# Shaping a minibinder for a bacterial nucleotidyl transferase domain protein

The target is a bacterial polymerase nucleotidyl transferase domain-containing protein: MMTKTFVLNFLSSHKQLLKEKYDVEKIGLFGSYATDNQKESSDIDIIVQMPSDFDKYYDLKEFLETKLEKRVDLGLEKNLRKLIENKVKNEIIYV

The starting binder has 88 residues: MSEELRKAIERVVVRFARKMAKQPRRIPEFVSVEAVRQFFPDVSEEELAEVFYEVLKKYKGLRLVYEPDRGRLGVTPLYNNPEPIKPQ

Folding the sequences together gives this model.
């Protein structure tokens, strides 16, 4: 089963590529993978700081899903406060 | 309906079709309405569904999947229809 450590190592090792190709400034893991509560069917919850560019967003989402072989729920940091205030405010692990 | 939204959804459908062609099983692909609203803040689920419906008219092997309880829409290959196809 895919683990928190595997995902974090993947994001960390690709941080420069993500910045150069998708203009990603920050990237982090949250949700069930960040708390080690994931099931095999769980989507990987990832948060990014990047420009509001619809095509780059979906290019990045596709890249992550292809490499991780899992569905990725990719959120923009600018919209994160609304989601976090309700459930997981301190559970984001940035790399 | 925004021409920018329609073109964006066309590109998403192309991405989904390409991904489905590589899979041995026919698995639906989805976007969340909330994710789309990060770029098109005023779009409703109904408006997004209308845009998908119009875009999908060009694709004979794809069908719209609408999951309002999960806040998402997507496409499925014709033979992985979530509901039975009625007899002709």

The target site combines hydrophobic side chains (Phe54, Tyr57, Tyr58, Leu76) with acidic ones (Asp55, Asp59, Glu62, Glu65) and the basic Lys61 and Arg71. The binder meets it with helix 1, the following loop and helix 2. All structures and outcomes here are computed predictions, and experiments might show something different.

Each design mutates the current lead, the best binder so far. Residues belong to the binder unless marked as the target's.

## Val12 to Leu, Lys19 to Arg, Pro28 to Arg

Problem: What comes of enlarging two helix 1 side chains and replacing a loop proline?

Solution: Predicted binding is stronger, making this the current lead. Leu12 rests on target Phe54 and Tyr58, as valine did. Arg19 keeps the salt bridge to target Glu65 and adds packing on Glu62. That may offset two losses: position 28's backbone hydrogen bond to target Arg71, and Phe40's contact with target Phe54.

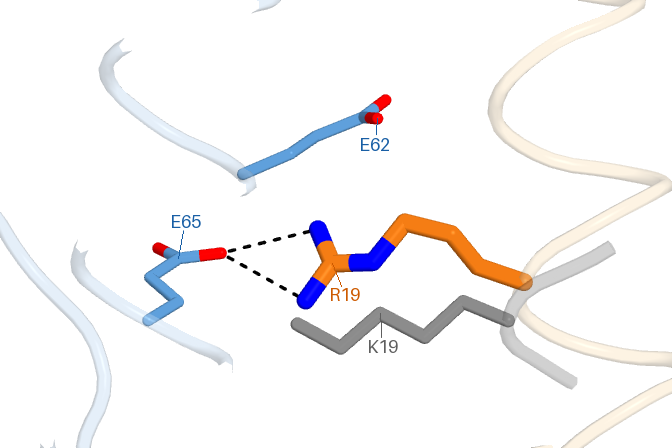
Lys19 to Arg, with the old side chain gray, the new one orange, and target Glu62 and Glu65 blue. Dashes in these pictures mark polar contacts in a single prediction; the discussion ignores those that don't recur across predictions.

## Glu10 to Ala, Phe16 to Met, Glu34 to Gln, Arg70 to Lys

Problem: Does it matter if the helices lose two acids and a ring while a loop exchanges basic residues?

Solution: The set is predicted to be beneficial and is kept. None of these positions holds a steady target contact before or after. Phe40 regains target Phe54, but the contacts otherwise leave the gain unexplained.

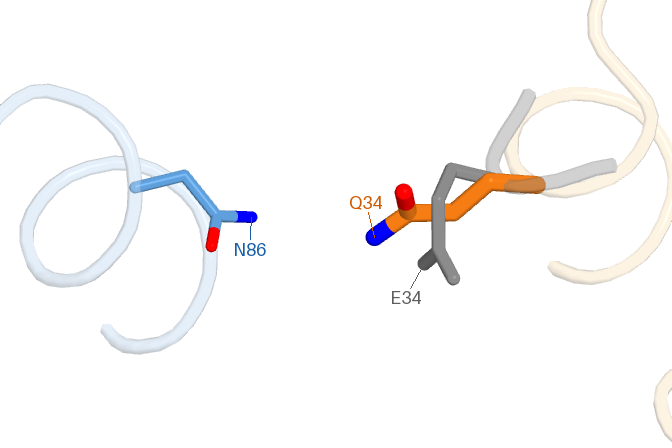
Glu34 to Gln, shown with target Asn86.

## Ile9 to Val, Arg19 to Met

Problem: How does helix 1 fare with a smaller residue 9 and an uncharged residue 19?

Solution: The predicted effect is positive, and both mutations carry forward. Val9 gives up isoleucine's contact with target Phe54, while Met19 lies against target Glu65 as well as Glu62. Salt bridges rearrange, perhaps helpfully: Arg15 trades target Glu62 for Asp55, and Arg18 and Lys22 pick up target Glu62.

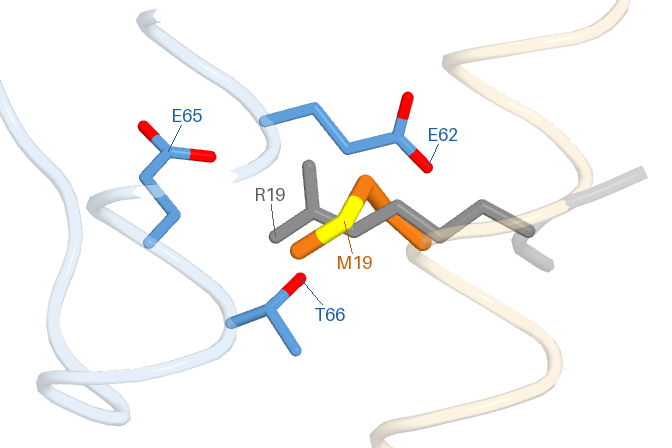
Arg19 to Met near target Glu62, Glu65 and Thr66, with the old binder laid onto the new pose.

## Met19 to Leu, Ala35 to Leu, Phe39 to Leu, Phe40 to Tyr

Problem: What do three helical leucines and a loop tyrosine do?

Solution: They are predicted to be strongly deleterious, so the current lead stays. The variant cannot be placed reliably on the target. Phe39 had nestled among target Ser52, Asp53, Phe54, Tyr57 and Leu76; leucine may fill that space poorly, though any of the mutations could contribute.

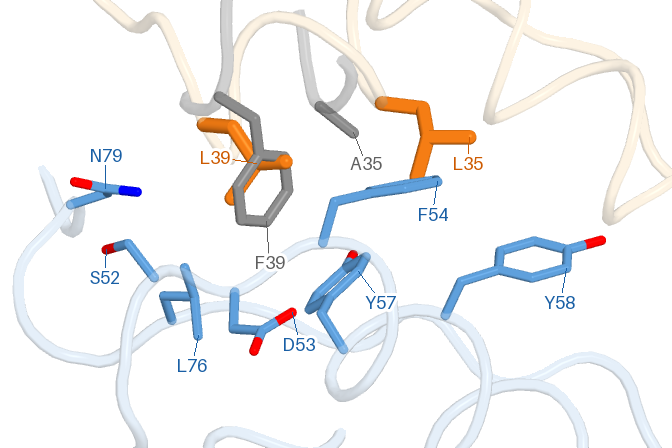
Phe39 to Leu and Ala35 to Leu, with target Phe54, Tyr57, Tyr58 and Leu76.

## Val13 to Ile, Met19 to Arg, Glu29 to Ser

Problem: What if helix 1 gains bulk and positive charge while the loop loses an acid?

Solution: Predicted binding is much weaker, and the design is dropped. Ile13, like valine, makes no lasting contact. Arg19 pairs with target Glu65 but sits near the like-charged Lys61. Ser29 hydrogen-bonds to target Tyr58, replacing a salt bridge to target Arg71, and Arg18 and Lys22 release target Glu62. Poorer charge pairing is a plausible cause.

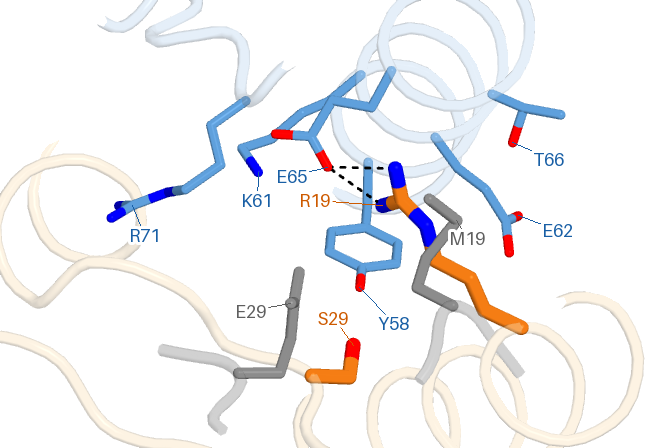
Met19 to Arg and Glu29 to Ser, with target Tyr58, Lys61, Glu62, Glu65 and Arg71.

## Arg11 to Asp, Met19 to Arg, Gln23 to Lys

Problem: How does Arg19 fare alongside a helix 1 charge reversal and a loop lysine?

Solution: This combination is expected to enhance affinity and becomes the current lead. Position 11 loses its salt bridge to target Asp55, and the binder shifts. Arg19 now lies across target Phe54 and Tyr58 and pairs with target Asp55, Asp59 and Glu62. Lys23 exchanges glutamine's hydrogen bond to the target Glu65 backbone for a salt bridge with that residue, and also engages target Tyr58. Arginine's value seems to depend on where the pose puts it.

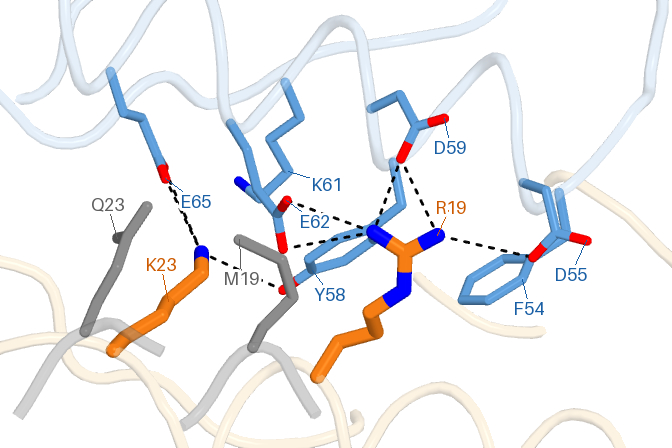
Met19 to Arg and Gln23 to Lys near target Phe54, Asp55, Tyr58, Asp59, Glu62 and Glu65, with the old binder laid onto the new pose.

## Lys23 to Gly, Glu29 to Met, Phe39 to Gln

Problem: What follows when the loop sheds two charges and helix 2 trades a ring for an amide?

Solution: The predicted effect is strongly negative, and nothing is kept. The binder adopts a different pose, with Gly23 and Gln39 disengaged. Met29 settles on target Phe54 and Tyr58, whereas glutamate paired with target Lys61. Losing several anchors together probably explains the move.

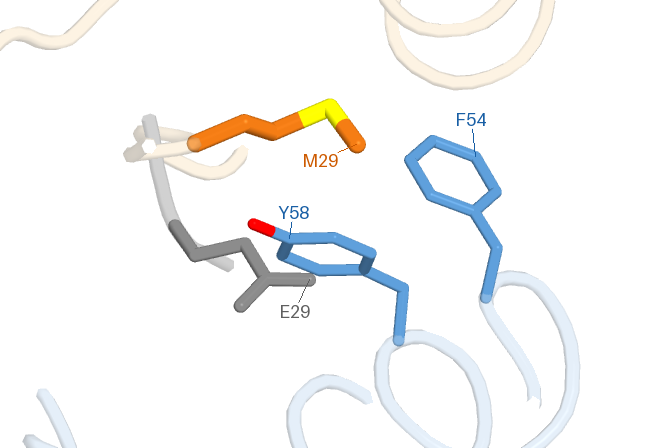
Glu29 to Met near target Phe54 and Tyr58, with the old binder laid onto the new pose.

## Arg15 to Phe, Arg19 to Asn, Phe39 to Ser

Problem: What happens with two neutral replacements in helix 1 and a serine in helix 2?

Solution: Affinity is expected to fall sharply, leaving the current lead in place. No dependable pose emerges. The new residues cannot reproduce the arginines' salt bridges to the target's acids, and serine presumably covers little of Phe39's hydrophobic site.

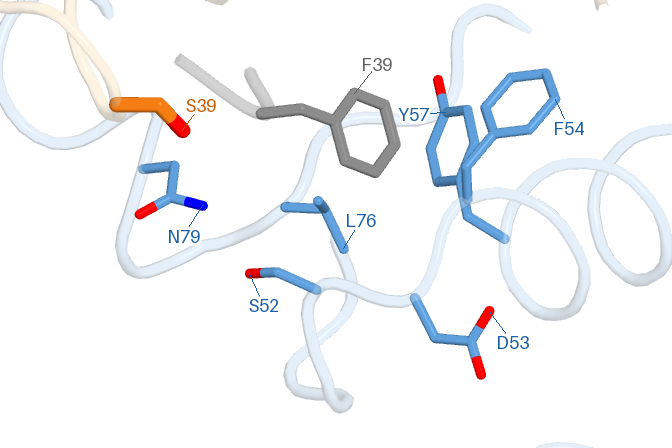
Phe39 to Ser near target Phe54, Tyr57 and Leu76, with the variant laid onto the earlier pose.

## Leu56 to Glu, Thr76 to Glu

Problem: Do glutamates in helix 3 and strand 2 make a difference?

Solution: They are predicted to diminish binding and are discarded. Neither position steadily touches the target in either design, although Glu29 loses its hydrogen bond to target Tyr58. Extra negative charge may suit an acidic site poorly, but the contacts offer little explanation.

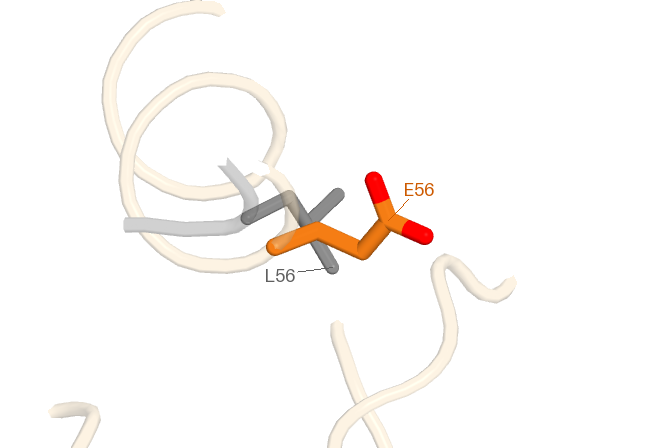
Leu56 to Glu, with no target residue close enough to draw.

## Met16 to Phe, Arg26 to Ile, Ile27 to Val, Arg28 to Met

Problem: What results from restoring a helix 1 ring and making the loop more hydrophobic?

Solution: Predicted binding is far weaker, so the current lead stands. Phe16 reaches target Tyr58 in addition to Phe54, but all three loop positions detach. Gone are Ile27's packing on target Glu65, Lys70 and Arg71 and Arg28's backbone hydrogen bond to target Arg71. These losses likely outweigh the added ring contact.

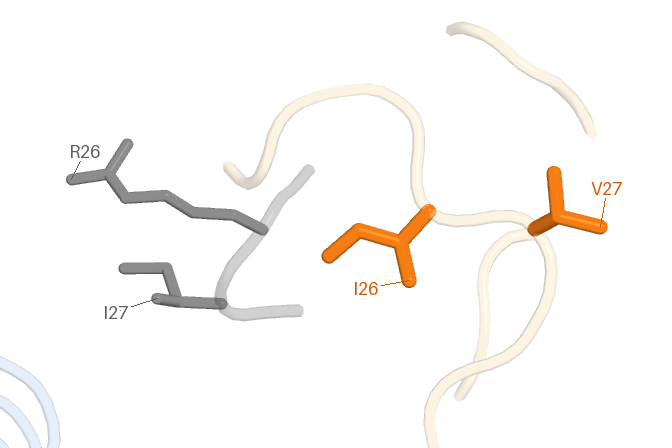
Ile27 to Val and Arg26 to Ile, with the old binder laid onto the new pose and no target residue close enough to draw.

## Arg15 to Pro, Arg19 to Lys, Glu29 to Ile

Problem: How does the binder respond to proline and lysine in helix 1 and isoleucine in the loop?

Solution: The trio is predicted to be highly deleterious and is set aside. Its placement is too uncertain to read contacts from. Proline lacks the backbone hydrogen bond donor a helix uses and may distort helix 1, while isoleucine cannot replace Glu29's salt bridge to target Lys61.

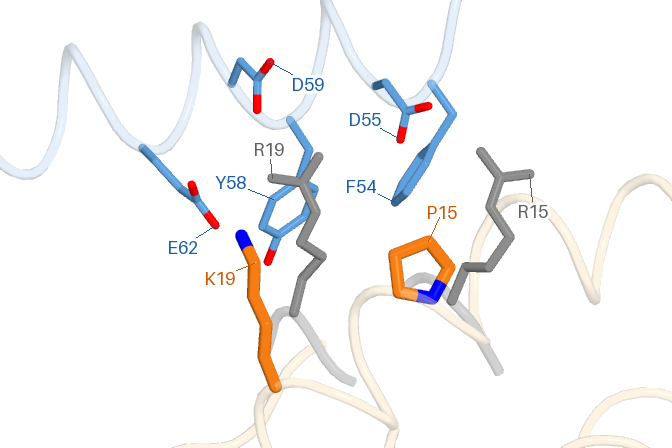
Arg19 to Lys and Arg15 to Pro near target Phe54, Asp55, Tyr58, Asp59 and Glu62, with the variant laid onto the earlier pose.

## Arg19 to His, Arg26 to Tyr, Arg28 to Asp

Problem: What is the effect of exchanging three arginines across helix 1 and the loop?

Solution: This is expected to reduce affinity greatly, and the current lead is unchanged. Tyr26 gains packing on target Glu65 and Arg71, and Asp28 forms a salt bridge with the latter. His19 keeps the aromatic contacts but loses the bridges to target Asp55, Asp59 and Glu62, plausibly the greater cost.

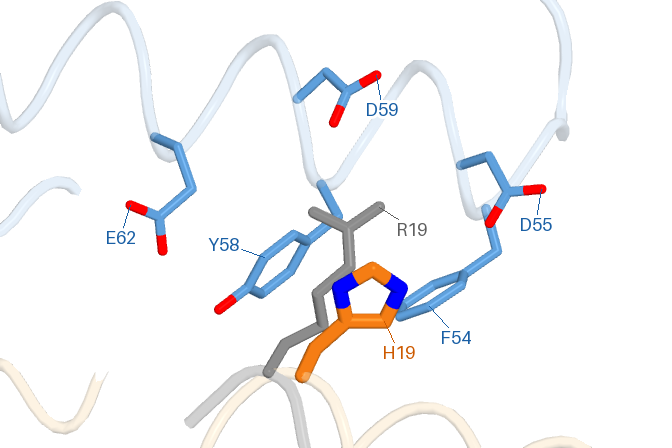
Arg19 to His, with target Phe54, Asp55, Tyr58, Asp59 and Glu62.

## Arg26 to Lys, Glu29 to Ser

Problem: What if only the loop changes, swapping one base for another and an acid for serine?

Solution: The predicted effect is negative, and neither mutation is retained. Position 26 loses what was only a glancing contact. Ser29 merely brushes target Lys61 and Glu65, whereas glutamate engaged target Tyr58, Lys61 and Arg71. Serine may be too short, and it lacks the charge. Arg19 also loses its bridge to target Glu62.

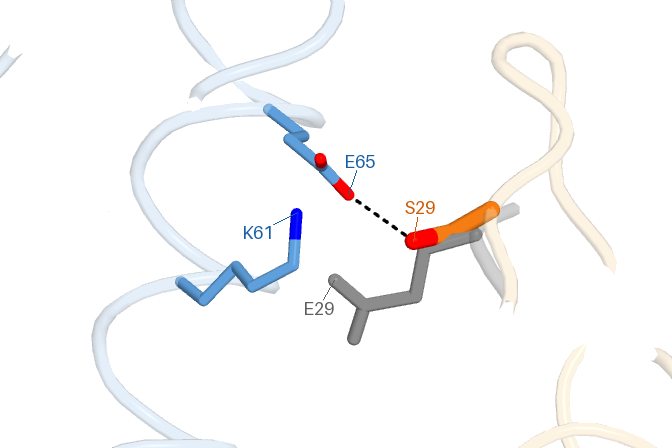
Glu29 to Ser near target Lys61 and Glu65, with the old binder laid onto the new pose.

## Leu12 to Val, Arg19 to Lys, Glu29 to Asn

Problem: How do somewhat smaller side chains perform in helix 1 and the loop?

Solution: They are predicted to diminish binding substantially and are not adopted. The binder shifts, with Val12 still on target Phe54. Lys19 pairs with target Asp55 and Asp59 but loses Glu62 and the aromatic packing. Asn29 hydrogen-bonds to target Glu65 instead of pairing with Lys61. Both losses may contribute.

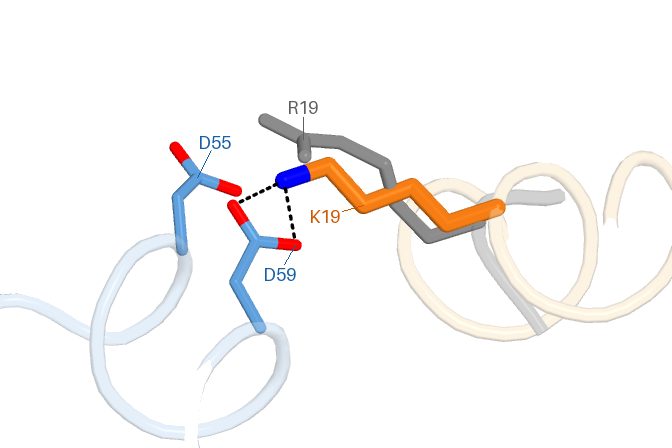
Arg19 to Lys near target Asp55 and Asp59, with the old binder laid onto the new pose.

## Met16 to Trp, Lys23 to His, Arg28 to Pro

Problem: What do a large helix 1 ring and two smaller loop rings bring?

Solution: Predicted binding is weaker, so the current lead remains. Trp16 extends beyond target Phe54 to Tyr57 and Tyr58, and Pro28 preserves the backbone bond to target Arg71. However, His23 lacks lysine's hold on target Tyr58 and Glu65, and Ile27 leaves target Glu65 and Lys70. A looser loop may be responsible.

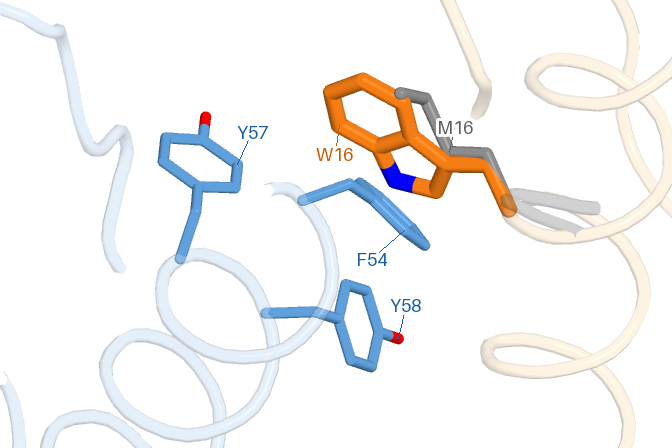
Met16 to Trp, with target Phe54, Tyr57 and Tyr58.

## Gln38 to Val, Ala49 to Lys, Leu73 to Tyr

Problem: What comes of valine in helix 2, lysine in helix 3 and tyrosine in strand 2?

Solution: Together they are predicted to boost binding, giving a new current lead. Gln38 had hydrogen-bonded to target Tyr57 and the backbone of target Leu74 and Leu76. Val38 instead presses against target Tyr57 and Leu76, keeping a backbone bond to target Asn79, which Pro41 now touches too. Nonpolar packing appears to suit this patch, though Lys49 and Tyr73 could help without direct contact.

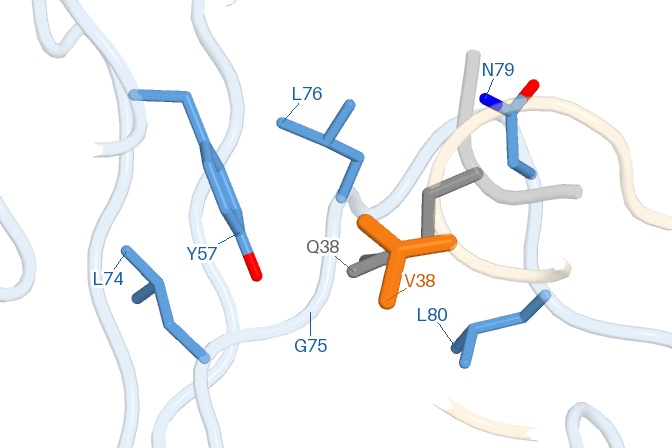
Gln38 to Val, with target Tyr57, Leu74, Leu76 and Asn79.

## Arg19 to Lys, Arg28 to Pro

Problem: What happens when lysine in helix 1 is paired only with a loop proline?

Solution: The predicted effect is large and negative, and the pair is rejected. Pro28 maintains the backbone bond to target Arg71, though neighboring Ile27 and Glu29 lose some packing. Lys19 still lies on target Phe54 and Tyr58 but bridges only to Asp55. Its single amino group probably cannot span the acids as arginine's broad guanidinium does.

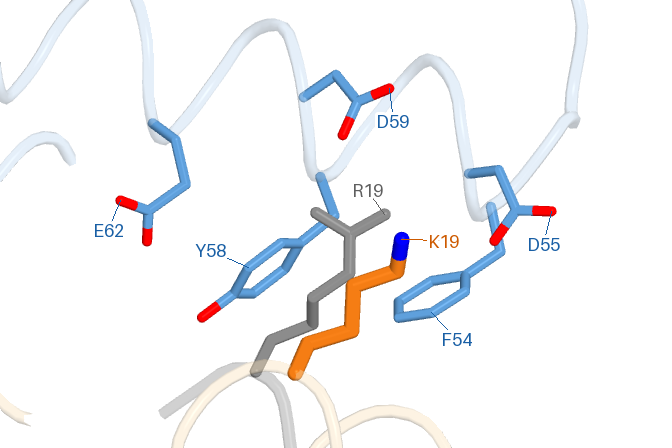
Arg19 to Lys, with target Phe54, Asp55, Tyr58, Asp59 and Glu62.

## What this target wants from a binder

The best design overall is the one that adds Val38, Lys49 and Tyr73: MSEELRKAVADLVVRMARRMAKKPRRIREFVSVQAVRVFFPDVSEEELKEVFYEVLKKYKGLRLVYEPDKGRYGVTPLYNNPEPIKPQ

Its predicted binding is much stronger than the starting binder's, and its interface is modelled with confidence.

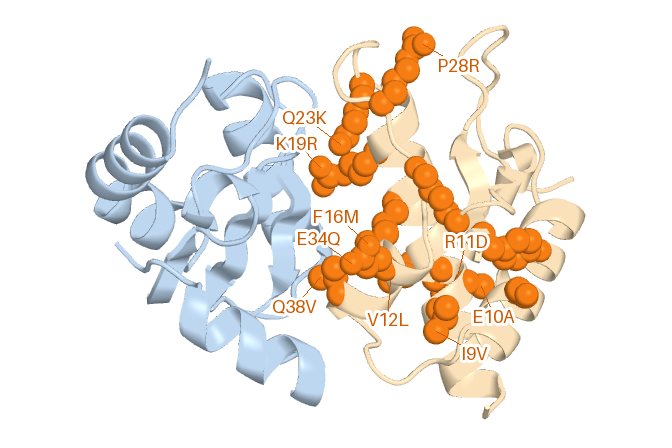
The final complex, with the target pale blue, the binder pale orange and side chains that differ from the start as orange spheres.

The predictions favor hydrophobic cover for target Phe54, Tyr57 and Leu76, supplied by Leu12, Met16, Val38 and an aromatic Phe39. Beside it they favor long basic side chains: Arg15 for target Asp55, Lys23 for target Tyr58 and Glu65, and Arg19 positioned to reach target Asp55, Asp59 and Glu62 together. In the loop, they favor Ile27 for packing, the backbone of residue 28 for bonding to target Arg71, and an acidic Glu29 opposite target Lys61.

In this pose, the predictions argue against replacing Arg19, even with lysine, shrinking Phe39, neutralizing Glu29, putting proline in helix 1, or gaining aromatic contacts at the loop's expense. Because every design changes several residues, these preferences are inferences from combinations.